# Side-chain swaps in a minibinder against a Bacillales glyoxalase-superfamily protein

The binder covers a largely helical surface on its target, a glyoxalase/bleomycin resistance protein/dioxygenase superfamily protein from Bacillales. The strands of this 77-residue minibinder lie across helices from both ends of the target chain, while its loops reach a hydrophobic patch and a histidine cluster.

Target sequence: MQLNEDDRELIGIYQRAGGELAQAIEGLSGRDLDRTREPGKWSIREIVHHIVDCDMNYFQINRYALADTGETYFFPVFDAGVWNRTMQHAMRSVEREVKLFGAMRDYIAYLCTVLPGAMDRTLVHEHGRAQVRDAIRHDIAHAAHHIRQIRETRSVHRL

Starting binder: MNNFDSRVRKLKSPKGRPVTLYTVPFRDEESGEDYYFAYAIFKSRDGKVYGSLDARQEPGESEDELVARAARLVDKV

This is the structural model for those sequences.
């Protein structure tokens, strides 16, 4: 067990994103979820679905890194605009997605805490190498960015 | 899409608080624009727990300017 204080704080930030997403949409009606920060931008509903689509991909990346087998990970093709349309983000509720996101964050955080040397383990991928902590930092940034967009949308519409 | 080239800096806020600051390159999938995100990790004022905050790079802001702004934000909490 070799979690240092910086890595422990990173894991905490990563895991708290589940609550941050839930809080960001707290109290919004279905109509509120369809609000956009500007014409042509994603709605809050679409942003929530996008966060989950991305975090599912990141979930598998993190598992490959934590497994530390040395196998090369190949990033799947992912076009967010295409997925928005084909998965019908504008038409679906978000409750299952918020729960799934929280569960994915809880599970990766758990593995980072219990696996020996977890944060130092490596992902070998088609473009090089990264440590688990590098993947965690990226995932934190991605969720924080899109949660900020949700909050901006709420602010514009006084929600 | 998956950019793992985060940078770590150990610095002090303008009021002298120790801060561990990460900058993470990021592409917004909606707009295609590239940004840095800064995450500051610091001890609470009573020193008993760690706090954190984030800041997204503003248009025209350099990475170094983002870092300085994030460090200033630490002093507000």

All structures are computed, and each reported effect rests on a model's assessment of the interface rather than a measurement. Each trial alters the running best, initially the starting binder.

## Trial 1: E to I at position 29

The I29 variant's predicted engagement with the target fades sharply. Binder E29 hydrogen-bonds to target H50, H142 and H146, whereas the variant cannot be placed reliably on the target. A branched, wholly nonpolar side chain may suit this polar cluster poorly. E29 stays.

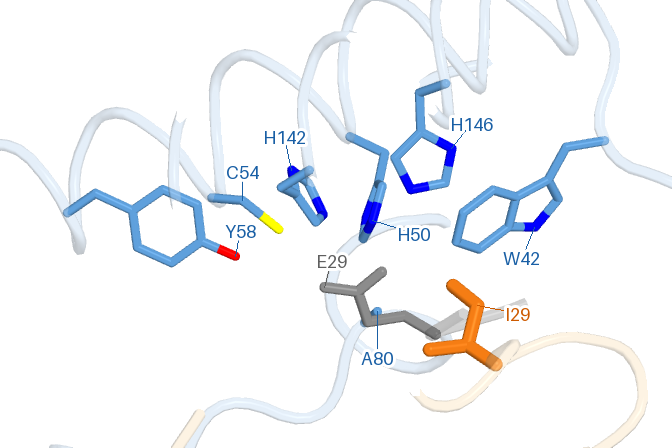
E to I at position 29 near target H50, H142 and H146, with the old side chain gray, the new one orange and target residues blue. In every panel, a dashed line is a polar contact in that particular model; the text counts only contacts that most of the models share.

## Trial 2: N to P at position 2

The binder bearing P2 is predicted to engage the target far more tightly than the running best does. N2 touches only target F75, while proline also reaches Y58, I61 and H138. Binder M1 settles against target F75 and H127 as well. Fuller coverage of this largely hydrophobic patch probably explains the gain, and P2 is carried forward.

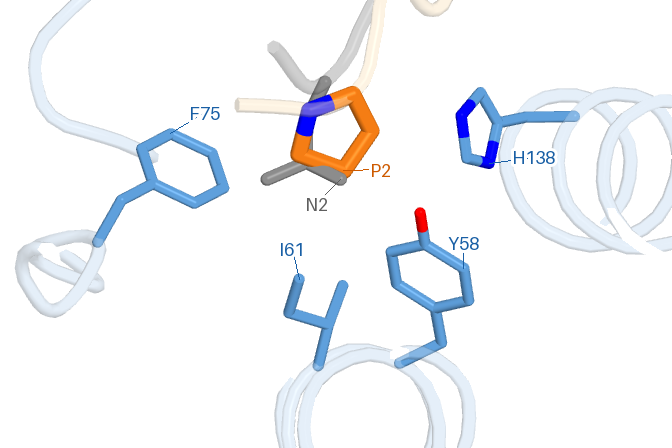
N to P at position 2, with target Y58, I61, F75 and H138.

## Trial 3: F to L at position 26

With L26, modelled binding is greatly improved. On the binder's second strand, F26 lies against target H142 and H145, while leucine meets A141 and H142. Binder D28 gains a hydrogen bond to target Q149, and binder Y39 to the backbone of target R137. The smaller side chain may let the sheet seat better against the helix. L26 joins the running best.

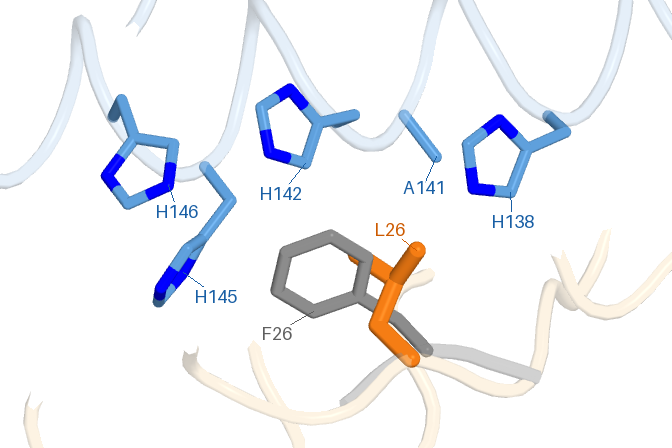
F to L at position 26, with target A141, H142 and H145.

## Trial 4: F to V at position 4

Bottom line on V4: much poorer predicted binding. The binder's F4 ring nestles among target F75, L123, H125, A130, D134 and A135, but valine reaches only H138. Binder P2 also loses target Y58 and H138. Valine seems too small to fill this pocket, so F4 stays.

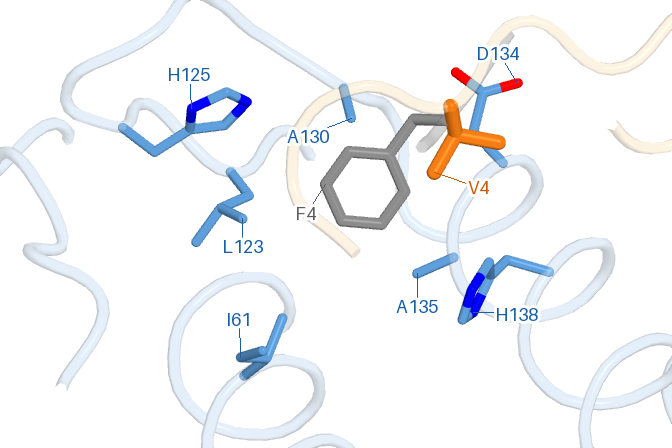
F to V at position 4, with target L123, H125, A130 and H138.

## Trial 5: E to Q at position 30

Carrying Q30, the modelled complex appears about as stable as the running best. The neutral amide gives up the salt bridge to target R37 but keeps a hydrogen bond to the backbone of W42 and adds one to that of G40. The charge looks dispensable, though E30 is retained.

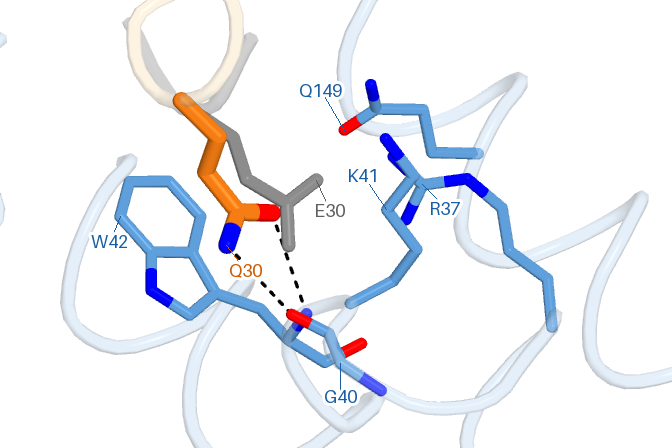
E to Q at position 30, with target R37, G40 and W42.

## Trial 6: V to Y at position 24

The thing to know about Y24 is that it greatly weakens the predicted interaction. Tyrosine keeps valine's contact with target A141 and adds R137, yet binder L26 and E29 both stop resting against target H142. The bulky ring may prop the strand away from the helix. V24 stays.

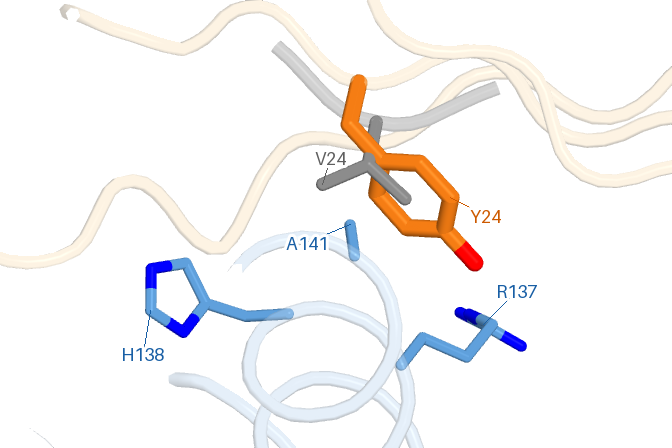
V to Y at position 24, with target R137, H138 and A141.

## Trial 7: K to Y at position 10, Y to E at position 22, I to K at position 41

This variant's engagement with the target is expected to fade. Binder Y10 loses lysine's salt bridge to target D6. Binder E22 and K41 form salt bridges to target R137 and D6, respectively, but abandon target L10 and I13. Ion pairs may be poor compensation for hydrophobic contact here, although no swap is isolated. None is kept.

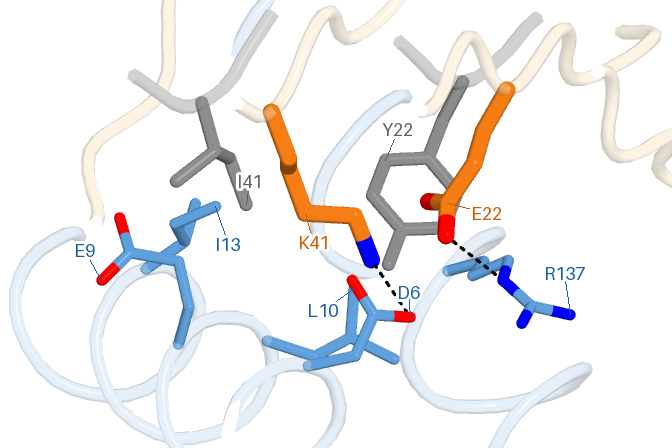
I to K at position 41 and Y to E at position 22, with target D6, L10, I13 and R137.

## Trial 8: Y to H at position 22, D to R at position 28, E to D at position 30

The binder bearing these swaps is predicted to engage far less tightly than the running best does. Binder H22 hydrogen-bonds to target R137 but loses L10. Neither R28 nor D30 of the binder holds a lasting contact, so their former links to target H145, Q149, R37, K41 and W42 vanish. This stretch may be dislodged, but blame cannot be divided among the swaps. All are dropped.

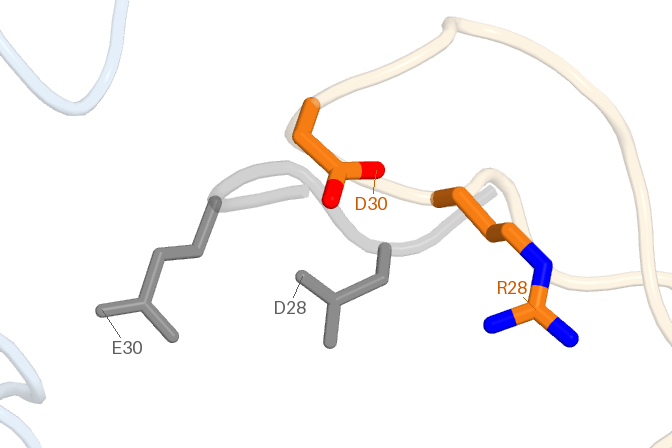
E to D at position 30 and D to R at position 28, with the old binder laid onto the new pose.

## Trial 9: Y to F at position 22, Y to F at position 35, Y to V at position 39

Under these swaps, computed binding is improved. Binder F22 keeps target L10 and R137 and adds I140. Binder F35 stays against target H145 without tyrosine's hydrogen bond. Binder V39 only grazes target I140, where tyrosine also reached L10, A141 and the R137 backbone. A less crowded, more hydrophobic face may fit better, but the credit belongs to the set. All three are carried forward.

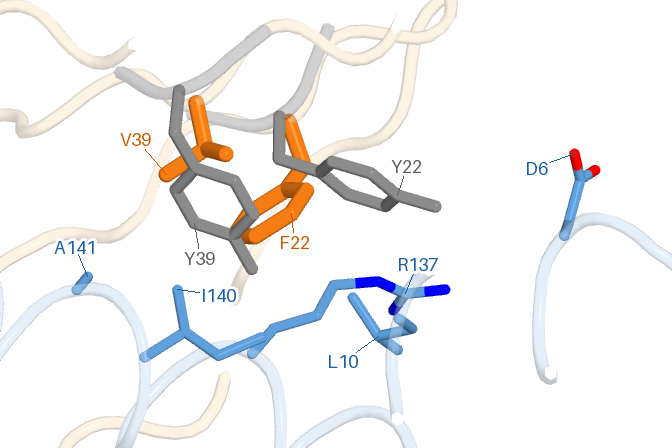
Y to F at position 22 and Y to V at position 39, with target L10, R137, I140 and A141.

## Trial 10: E to D at position 29

Bottom line on D29: predicted binding essentially unaffected. The shorter acid still touches target H50 and A80 but loses the hydrogen bonds to H50, H142 and H146. Losing those bonds is therefore unlikely, by itself, to explain the isoleucine result. E29 stays.

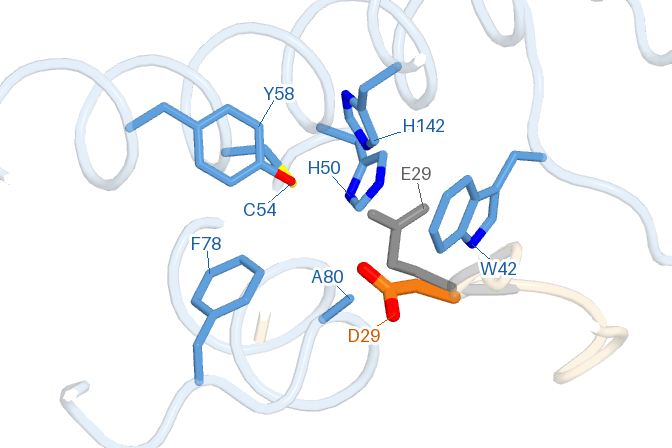
E to D at position 29, with target H50, A80 and H142.

## Trial 11: P to Y at position 2

Carrying Y2, the computed complex appears about as stable as the running best. Like proline, tyrosine covers target Y58, I61 and F75, though it misses H138. This suggests that covering the patch matters more than proline's rigidity. P2 stays.

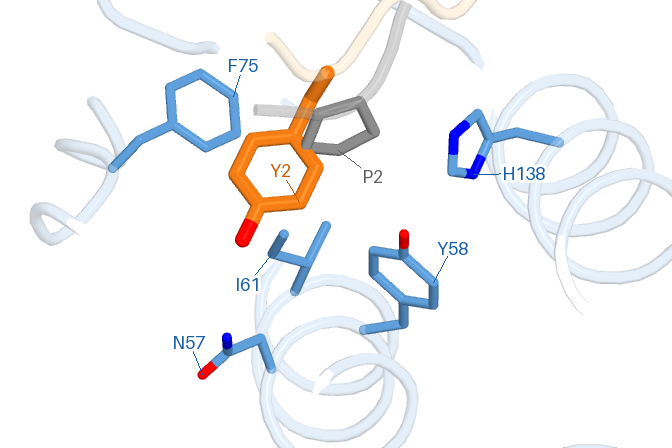
P to Y at position 2, with target Y58, I61, F75 and H138.

## Trial 12: E to Y at position 30

The thing to know about Y30 is that it leaves the predicted interaction largely alone. The salt bridge to target R37 goes, while contact with K41 and the hydrogen bond to the W42 backbone remain. As with glutamine, the loop seems to manage without this charge. E30 stays.

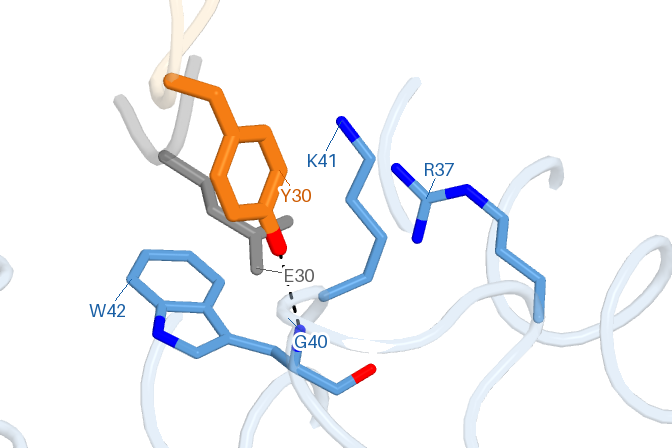
E to Y at position 30, with target R37, K41 and W42.

## Trial 13: F to S at position 35

The S35 variant's engagement is expected to remain steady. Serine loses the ring's contact with target H145, while binder D28 comes to rest against that histidine. This third-strand position appears to contribute little. F35 is retained.

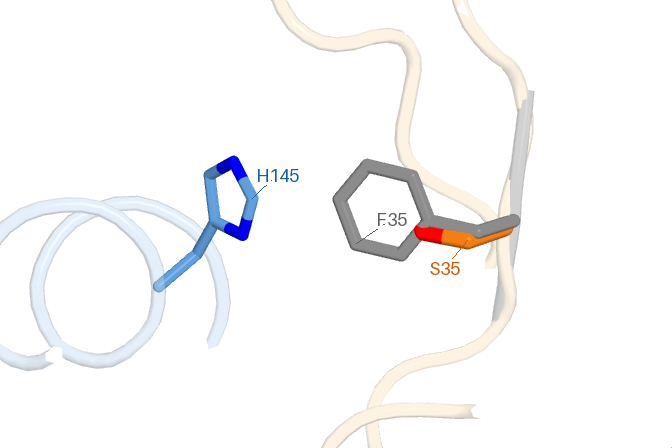
F to S at position 35, with target H145.

## Trial 14: N to S at position 3, Y to I at position 50, G to K at position 51

The binder bearing these swaps is modelled as engaging about as tightly as the running best does. Position 3 only brushes target H138 either way. Binder I50 loses target E5, keeps E9 and makes a backbone hydrogen bond with target R16, which binder K51 just skims. These contacts may be peripheral, or the changes may offset each other. None is kept.

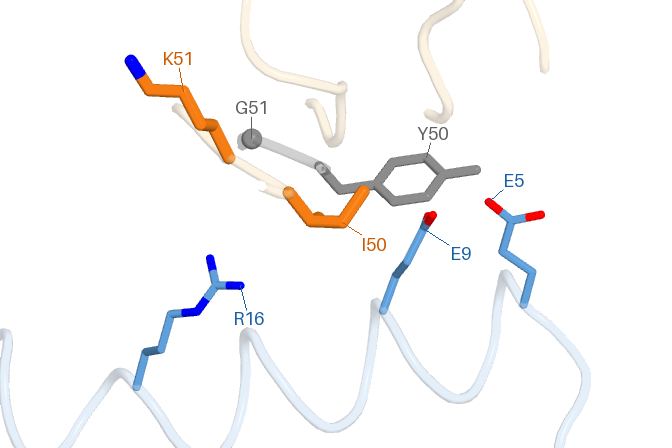
Y to I at position 50 and G to K at position 51, with target E5, E9 and R16.

## Trial 15: M to A at position 1, F to Y at position 4, E to Y at position 29

Under these swaps, predicted binding is preserved. Binder A1 keeps target F75 but loses H127, and binder Y4 retains all of phenylalanine's pocket contacts. Binder Y29 leaves the histidines for target W42, an aromatic pairing that may offer an alternative unavailable to isoleucine. The individual effects are unresolved, and the running best is unchanged.

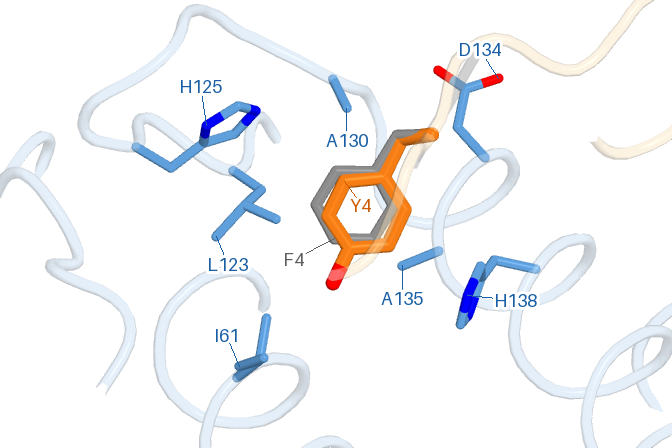
F to Y at position 4, with target L123, H125, A130 and H138.

## Trial 16: V to Y at position 24, alongside F22, F35 and V39

Bottom line on Y24 in this background: poorer predicted binding. Tyrosine keeps valine's contacts with target R137, H138 and A141 and adds hydrogen bonds to the backbone of D134 and H138. However, binder L26 again loses target H142, and binder F4 loses target H138. Crowding plausibly outweighs the new bonds, and V24 stays.

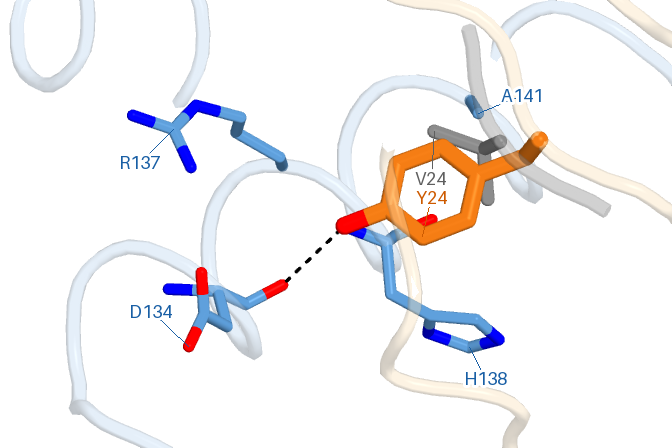
V to Y at position 24, with target D134, R137, H138 and A141.

## Trial 17: S to Y at position 6

Carrying Y6, the modelled complex appears less stable than the running best. Serine hydrogen-bonds to target R137. Tyrosine still touches that arginine but bonds to the backbone of target D134 instead. A small polar side chain may fit better, though the contacts do not settle why. S6 stays.

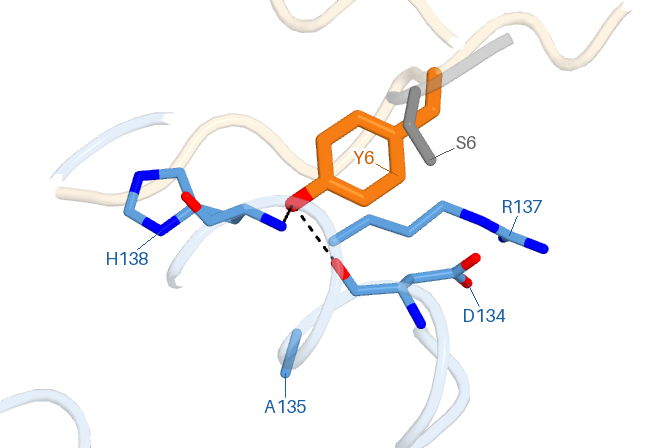
S to Y at position 6, with target D134 and R137.

## The overall best design

The design from trial 9 ranks highest, with predicted binding far better than the start's. It carries P2, F22, L26, F35 and V39, and its interface is modelled with confidence.

Final binder: MPNFDSRVRKLKSPKGRPVTLFTVPLRDEESGEDFYFAVAIFKSRDGKVYGSLDARQEPGESEDELVARAARLVDKV

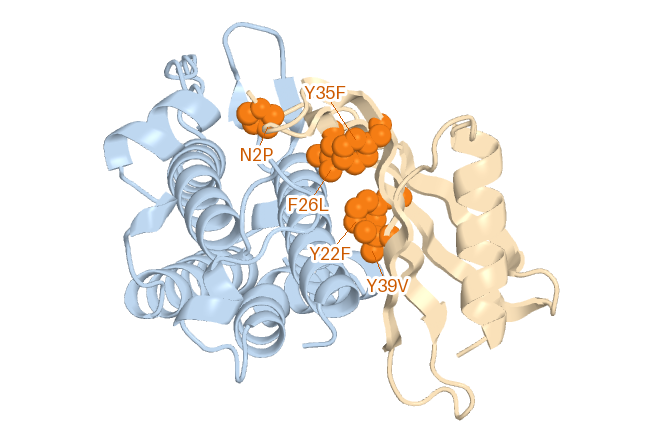
The whole final complex, with the target pale blue, the binder pale orange and side chains that differ from the start as orange spheres.

## What this target wants from a binder

The predictions favor a hydrophobic anchor near the binder's N terminus. That means proline or tyrosine at position 2, covering target Y58, I61 and F75, and an aromatic ring at position 4, filling the pocket by target L123 and H125.

Along the target helix from R137 to H145, they favor modest aliphatic side chains, with valine at binder position 24 and leucine at 26. Binder F22, F35 and V39 help as a set, although position 35 also accepts serine. In the binder loop by the histidines, position 29 takes either acid, or tyrosine in the combination tried, and position 30 needs no charge.

The predictions argue against valine at binder position 4, tyrosine at 6 or 24, and isoleucine at 29. They also disfavor the combinations that trade hydrophobic contact at 22 and 41 for salt bridges or detach 28 and 30 together. On this surface, fit appears to count for more than added hydrogen bonds or ion pairs.